# Tuning a minibinder against an ArsR family transcriptional regulator

Target, an ArsR family transcriptional regulator: MELFLTKLIYISSLFERLVTALDTIDASDQKVGRDEFASILIQIGLKRNVAKVLTYLAAVTEATSREIEIGSDLRQPEVSIAMREIRRLDWVMERDEKNPGKGRPYRIYRLNKSLSEIVETLEEQKSKESERIMKQIEKLKSLKAN

Starting binder: SMDFPERLAANILENDPGAARIARDIVRRAIEETGGRDPEEVARAIERRFHEVVREAAERGMDSSESSDLQLAAIVAAVIIRRLRRLARQ

Co-folded model of the target and the binder:
């Protein structure tokens, strides 16, 4: 039951890292909580920029692209690429907001899934990939035994 | 005026019922155990109880749903501990 011990160590270690990191935060540096949550998503398999955008969106009700840029500490080209992936996964919904004047409408985003749904999906994908790899290894062992 | 960790915890409590239930139960039991008057004692009890809950879940063989709930509950519990310890230092 390596999986049992691995999950225990991982979640307990995550919790201890969070408790320690949050105890030392001052008012001017609130990115530590973002970094720790983003690291959860990265460890499961998300690209770094996707994880940073999702982490920010989880802490707000909705956001514009500029708010995402500032809140995730990314530049607009990085936000654009990350949002393309998040839209492909159907993890956000969007609406256009009209300016009262003649200005161009602007896009507002919000999460379409709960965090537990996102994390569960990622863990299931990682588990299926591990299972697929183990089956390939077992096939190779069977061929060598013959 | 909540900072980022508190906004994230609030989102989990509002939108992730499995994780919210775990976190609320841990805090409730910590308050019962300590009497609830000393923020640092409550924080230490939350920390102990979280580790107990994770160990018990691992022994039962947690699935992806429970694993995700516990990871999110870790965030909420850590944020609550932070707030309690800041109160204790005032």
């Amino acid at each position: 039951m390596e999986l049992f011990l691995t999950k225990l160590i991982y979640i307990s270690s995550l919790f201890e890292r969070l408790v320690t990191a949050l105890d030392t935060i001052d008012a001017s540096d609130q990115k530590v909580g973002r970094d720790e949550f983003a690291s959860i998503l990265i460890q499961i398999g998300l690209k770094r920029n996707v994880a940073k955008v999702l982490t920010y969106l989880a802490a707000v009700t909705e956001a514009t692209s500029r708010e995402i840029e500032i809140g995730s500490d990314l530049r607009q080209p990085e936000v654009s690429i990350a949002m393309r992936e998040i839209r492909r996964l159907d993890w956000v919904m969007e609406r256009d907001e009209k300016n009262p004047g003649k200005g161009r409408p602007y896009r507002i985003y919000r999460l379409n899934k709960s965090l537990s749904e996102i994390v569960e999906t990622l863990e299931e994908q990682k588990s299926k990939e591990s299972e697929r790899i183990m089956k390939q290894i077992e096939k190779l062992k069977s061929l060598k035994a013959n | 005026s909540m900072d980022f960790p508190e906004r994230l915890a609030a989102n989990i409590l509002e939108n992730d019922p499995g994780a919210a239930r775990i976190a609320r139960d841990i805090v409730r039991r910590a308050i019962e155990e300590t009497g609830g008057r000393d923020p640092e004692e409550v924080a230490r009890a939350i920390e102990r109880r979280f580790h107990e809950v994770v160990r018990e879940a691992a022994e039962r063989g947690m699935d992806s749903s429970e694993s995700s709930d516990l990871q999110l509950a870790a965030i909420v519990a850590a944020v609550i501990i932070r707030r309690l310890r800041r109160l204790a230092r005032q």

Every structure and outcome here reflects a prediction model's view of the interface, with nothing measured in a lab.

## Candidate 1

Variant E47D + S67V + R85K has lower predicted affinity than the baseline, the starting binder. On binder helix 4, V67 cannot keep serine's hydrogen bond to target E123, and binder Q71 loses its bond there too. On helix 3, D47 still touches target F15 but sits near the like-charged E16. These costs may outweigh K85's new salt bridge to target D23.

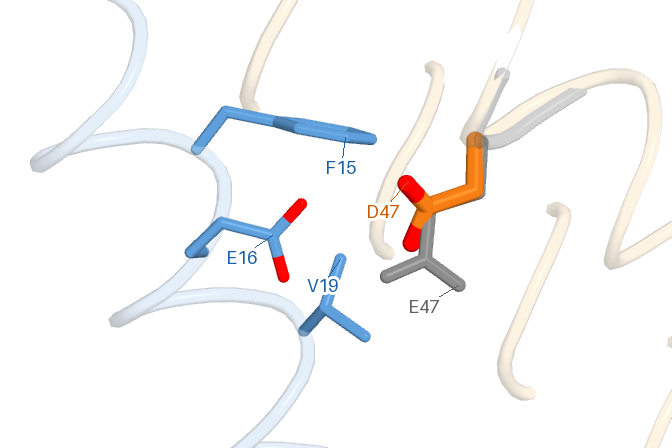
E47D near target F15, E16 and V19, with the old side chain gray, the new one orange and target residues blue. The close-ups each come from a single predicted structure, whose polar contacts are dashed; the description keeps to bonds found in a majority of the models.

## Candidate 2

After L8F + A58N + S64N, predicted affinity is about the same. The larger F8 on binder helix 1 adds target T55 and L115 to leucine's partners, F37 and A58. N58 reaches target F4, and N64 hydrogen-bonds to target K7. Extra contact brings no clear gain, so the baseline stays.

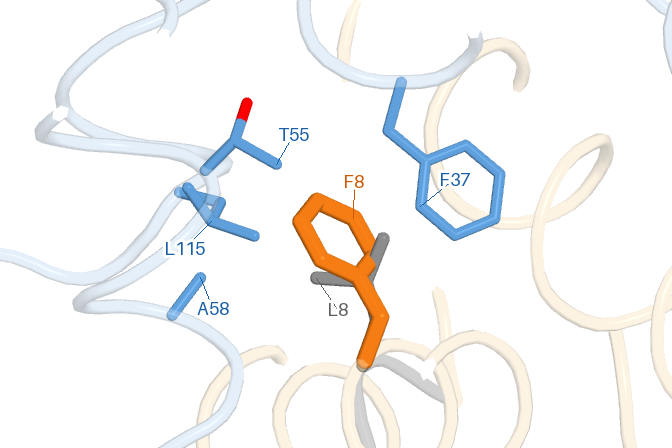
L8F beside target F37, T55, A58 and L115.

## Candidate 3

With F4Y + Q71M, predicted affinity improves. Y4 keeps the ring's packing, and its hydroxyl can now bond to the backbone of target T55. M71 trades glutamine's hydrogen bonds to target Y10 and E123 for broader packing that includes V119, plausibly suiting this largely nonpolar patch. Either mutation could be responsible, and both enter the baseline.

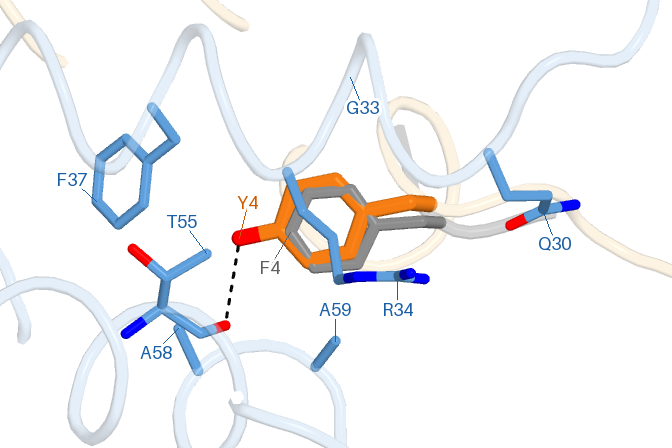
F4Y among target Q30, G33, R34, F37, T55 and A59.

## Candidate 4

Variant Y4F + E40L + L72V is predicted to bind much like the baseline and is not kept. F4 loses the bond to target T55 but picks up target F37, suggesting that the hydroxyl is dispensable here. V72 retains leucine's contacts with target L115 and S116, while binder position 40 stays off the interface.

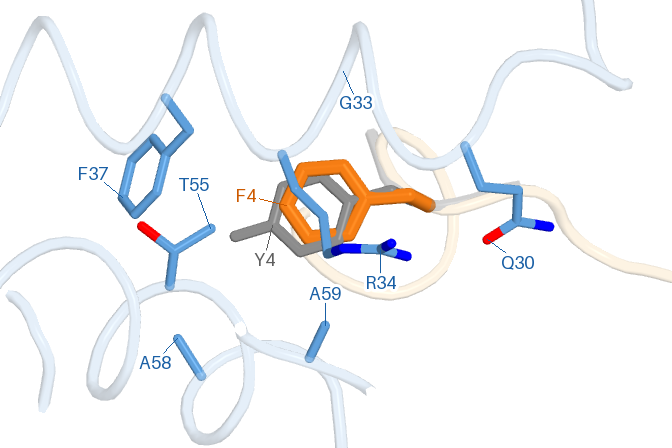
Y4F among target Q30, G33, R34, F37, T55 and A59.

## Candidate 5

After S68A + M71S, predicted affinity is lower. A68 lies against target V119 and E120 as serine did. S71, however, only grazes the surface around target Y10, I11 and L14 that methionine covered. Lost packing with nothing in return is a plausible cause in this combination.

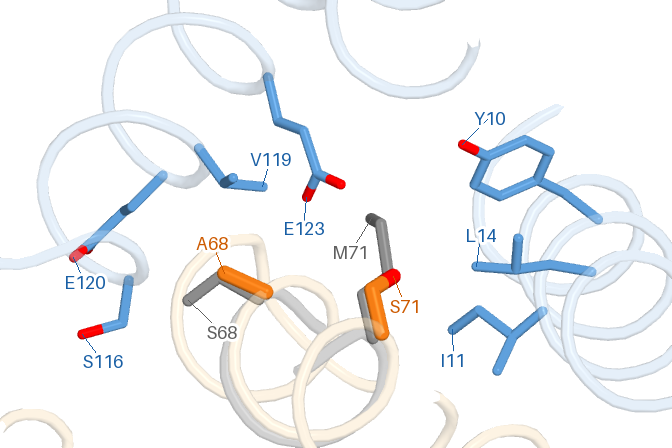
M71S and S68A facing target Y10, I11, L14, V119, E120 and E123.

## Candidate 6

E59I + R86K + R89Q leaves predicted affinity roughly level, and the baseline stands. I59 loosens its contact with target F4, and K86 loses a glancing one with target D26. Neutral Q89 gives up the salt bridge to target D23, so this charge pair at the end of binder helix 4 appears to contribute little.

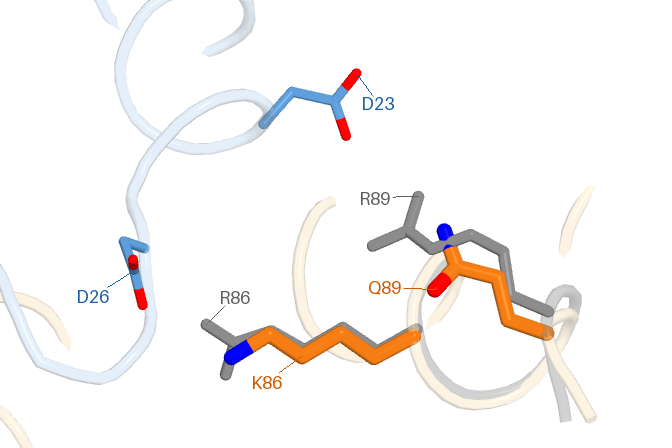
R86K and R89Q near target D23 and D26.

## Candidate 7

Variant D69S + R82K falls below the baseline in predicted affinity. Both sites lie on binder helix 4. S69 loses a faint contact with target S116, and K82 rests on target L22 just as arginine did. These small differences do not explain the decline.

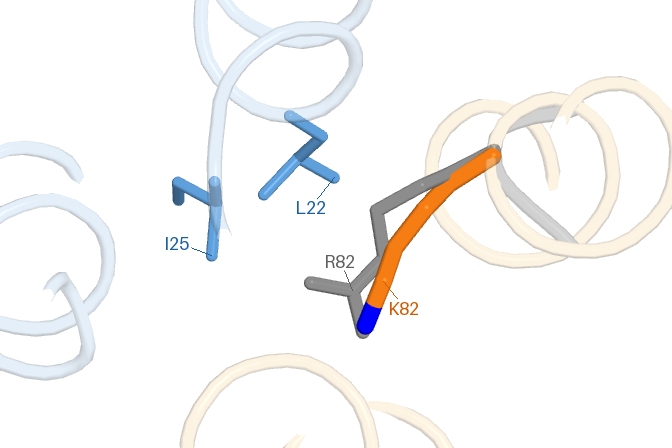
R82K beside target L22 and I25.

## Candidate 8

After A19P + M71S + L72V, predicted affinity is higher, and all three mutations enter the baseline. P19, early in binder helix 2, touches target S116, which alanine did not reach. S71 surrenders methionine's packing but now hydrogen-bonds to target E123. V72 adds target V119 to its partners.

M71S accompanied a predicted loss in candidate 5, and L72V no change in candidate 4. Proline may be the difference, or the mutations may work together; none is isolated.

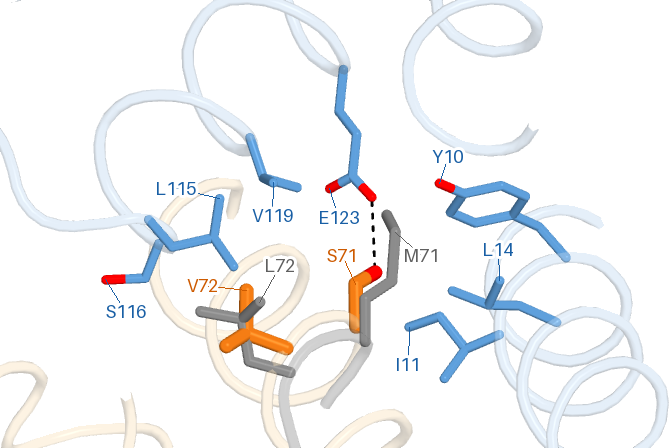
M71S and L72V facing target Y10, I11, L14, L115, S116, V119 and E123.

## Candidate 9

With D16N + S64R + S71A, predicted affinity worsens sharply. N16, in the loop after binder helix 1, bonds only to the target backbone, losing the S116 side chain. R64 lies against target E120 and E124 without serine's hydrogen bonds, despite its complementary charge. A71 cannot bond to target E123. The combined loss of polar links probably matters.

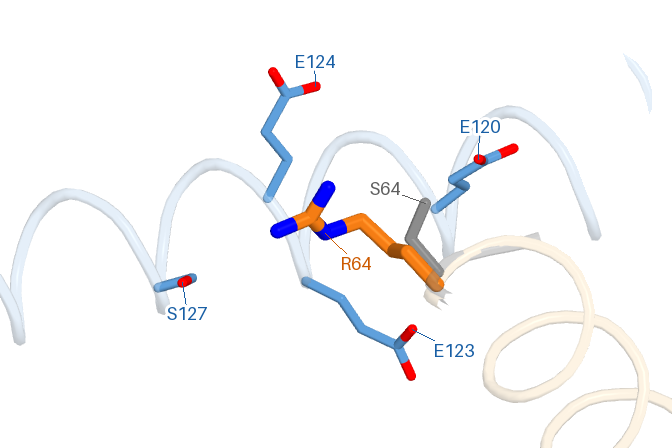
S64R near target E120, E123, E124 and S127.

## Candidate 10

Variant P19R + E47Q is predicted to bind far more weakly, with no reliable placement on the target. It replaces the proline against target S116 and neutralizes the glutamate beside target F15 and E16. Relieving charge repulsion might seem helpful, but any benefit is hidden, and neither mutation can be singled out.

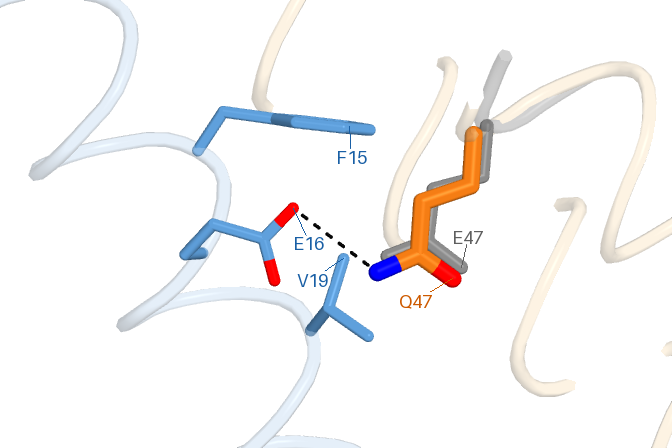
E47Q near target F15, E16 and V19.

## Candidate 11

After N15Q + S64T + A77P, predicted affinity is much lower, and the binding mode is uncertain. Binder N15 and A77 only brushed the target, whereas S64 bonded to target E120 and E124. Proline lacks a backbone amide hydrogen, so P77 may disrupt the middle of helix 4, although threonine's branching could also interfere.

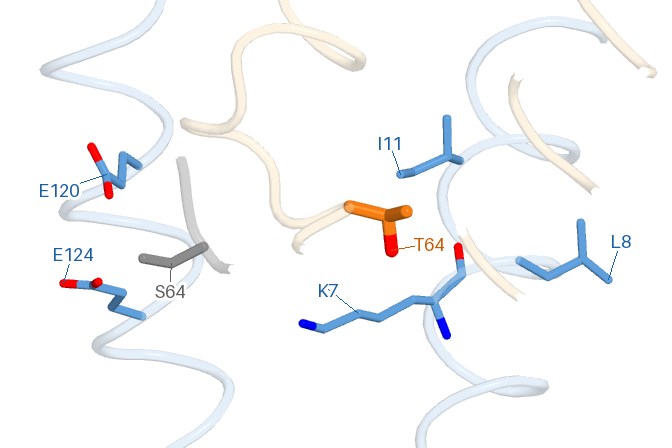
S64T laid onto the baseline's pose, near target K7, L8, I11, E120 and E124.

## Candidate 12

With E59S + A78W, predicted affinity drops steeply. S59 leaves target F4. On binder helix 4, alanine fitted against target L18 and V19; tryptophan instead touches L18 and L22 and bonds to the L18 backbone. Binder Y4 and R7 lose their bonds to target Q30, suggesting that the bulky ring displaces helix 1.

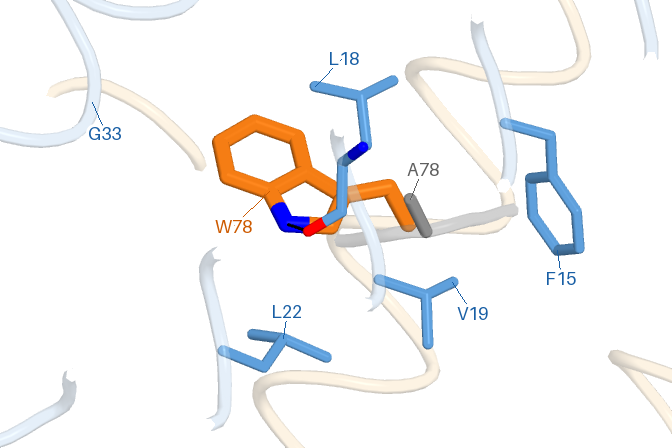
A78W among target F15, L18, V19, L22 and G33.

## Candidate 13

Variant M62I + L70I has lower predicted affinity than the baseline. I70 keeps leucine's contact with target I11. In the loop before binder helix 4, I62 loses both target I11 and a backbone hydrogen bond to target K7. Methionine's longer, flexible side chain may span this site better.

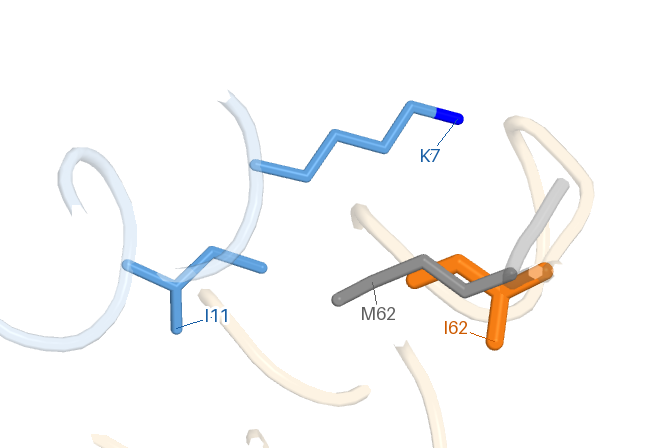
M62I beside target K7 and I11.

## Candidate 14

After D16H + M62Q, predicted affinity is far lower, and the model finds no dependable pose. Both binder loop residues had held the target: D16 at S116, and M62 at K7 and I11. A bulkier ring at the first site and a polar amide at the second could each be disruptive.

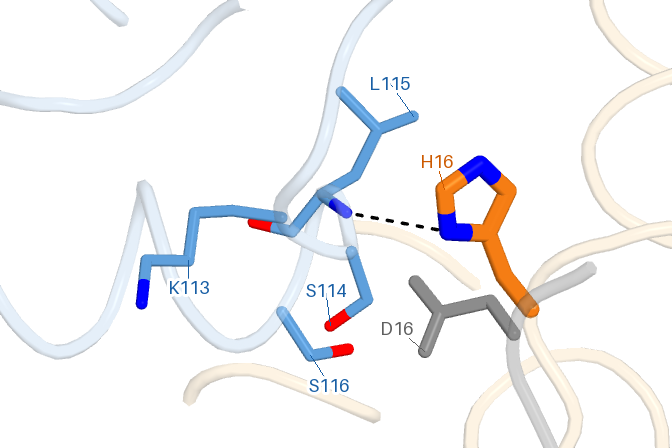
D16H near target K113, S114, L115 and S116.

## Candidate 15

A58V + E59S maintains about the same predicted affinity and is not adopted. On binder helix 3, V58 adds target L8 to its contact with target F4, while S59 again loses contact. Since E59S is tolerated here, A78W becomes the likelier cause of candidate 12's decline.

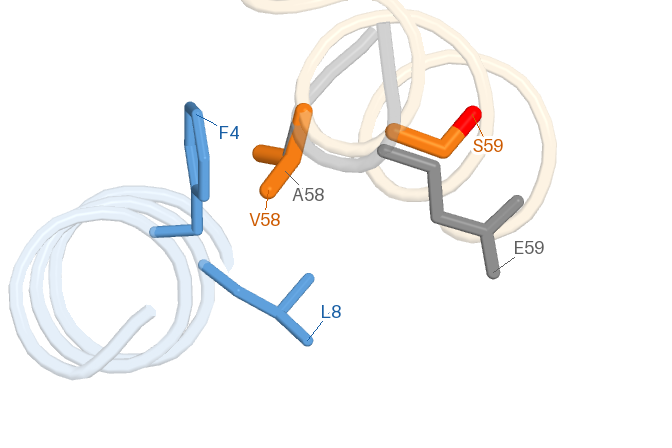
A58V and E59S near target F4 and L8.

## Candidate 16

Variant E47D + A58K + S64D falls far below the baseline in predicted affinity. D47 keeps target F15, but charged K58 leaves the nonpolar target F4. D64 pairs with target K7 and abandons E120 and E124, plausibly repelled by them. Hydrogen bonds to target Q30 and E16 also disappear, so the disturbance is widespread.

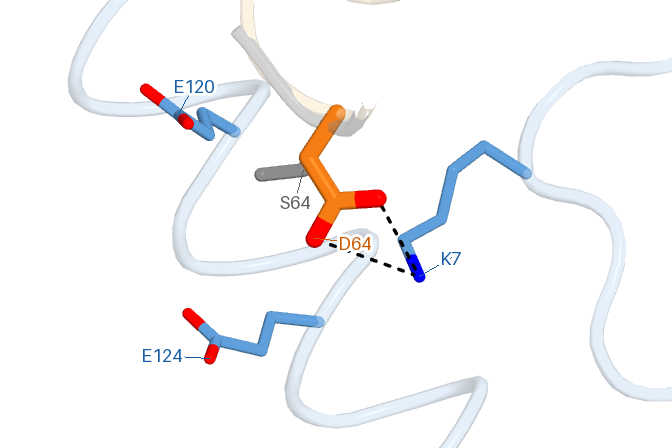
S64D near target K7, E120 and E124.

## Candidate 17

After I12F + E47H + H51L, predicted affinity is much lower. F12 keeps isoleucine's contact with target L115. L51 loses histidine's hydrogen bond to target E16, while H47 forms one and reaches target V19. That exchange looks balanced, but binder Y4 and S64 lose hydrogen bonds elsewhere, hinting at a poorer overall fit.

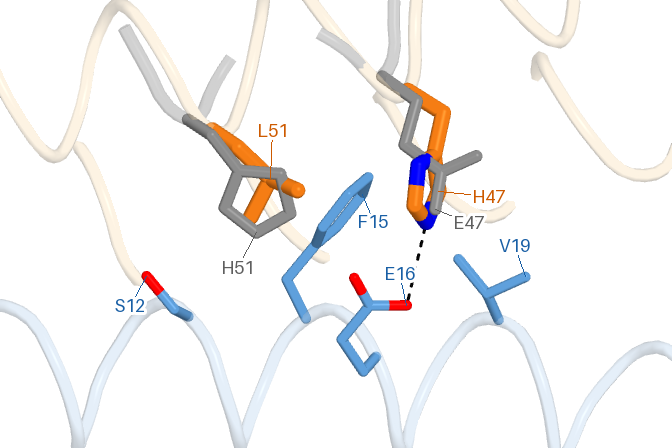
H51L and E47H facing target S12, F15, E16 and V19.

## Candidate 18

With D16N + A77F + R86D, predicted affinity worsens greatly. N16 still bonds to target S116 but lacks aspartate's charge and packing. F77 gains contact with target F15, and D86 has no lasting partner. Bonds to target Q30 and the L22 backbone vanish. D16N's recurrence in large declines makes it suspect, without isolating it.

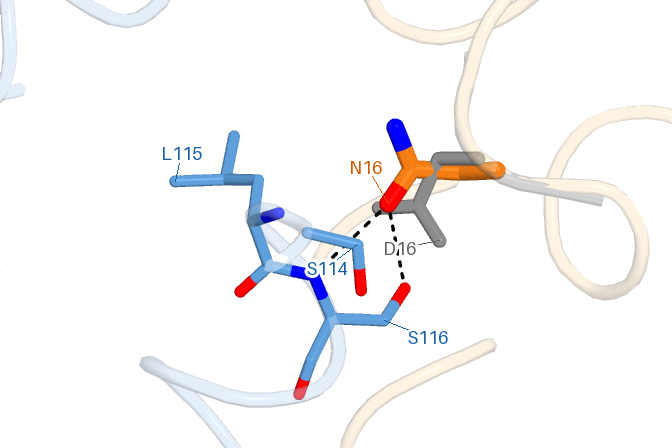
D16N near target S114, L115 and S116.

## Candidate 19

Variant I12P + S64R has far lower predicted affinity and no trustworthy pose. Proline replaces the isoleucine against target L115 and may distort binder helix 1. Arginine again replaces the serine bonded to target E120 and E124, so either mutation could contribute.

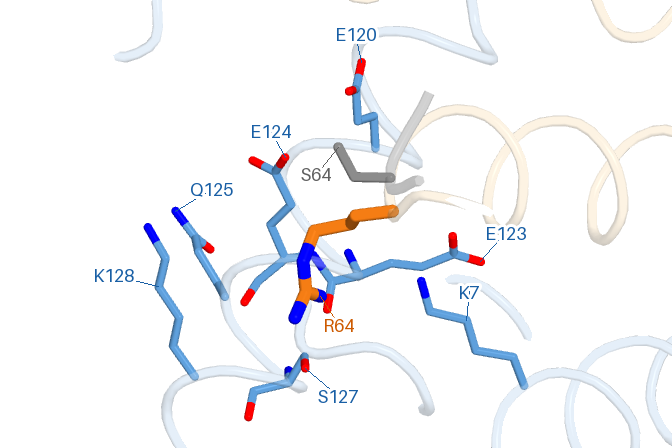
S64R laid onto the baseline's pose, near target K7, E120, E123, E124, S127 and K128.

## The resulting design

Candidate 8 is the best overall, differing from the start by F4Y + A19P + Q71S + L72V. Its predicted affinity is far higher than the starting binder's, and its modelled interface is confident.

Final binder: SMDYPERLAANILENDPGPARIARDIVRRAIEETGGRDPEEVARAIERRFHEVVREAAERGMDSSESSDLSVAAIVAAVIIRRLRRLARQ

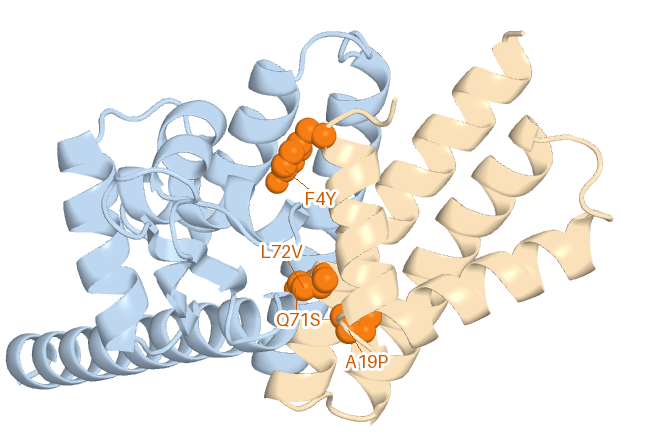
The final complex, with the target pale blue, the binder pale orange and side chains that differ from the start as orange spheres.

## What the predictions favor

The predictions favor a broad nonpolar face edged with hydrogen bonds, though grouped mutations make each preference an inference.

For packing, keep an aromatic ring at binder position 4 against target R34, F37 and T55, and hydrophobic residues at 8 and 12 for target F37 and L115. Binder F50, V54, M62 and L70 cover target I11, while A74, I75, A78 and I81 line the patch around target F15, L18 and V19. Position 78 seems best left small.

For polar contacts, keep binder D16 at target S116, H51 at target E16, and small hydrogen-bonding residues at 64 and 67 for target E120, E123 and E124. Binder S71 is favored in the company of P19 and V72.

Avoid proline within binder helices 1 and 4, bulk at 78, and charge at 58 or 64. Be wary of replacing binder D16, E47 or M62, since every candidate that does so loses predicted affinity. Salt bridges to target D23 appear to offer little, and a new local contact is a poor trade when hydrogen bonds elsewhere are lost.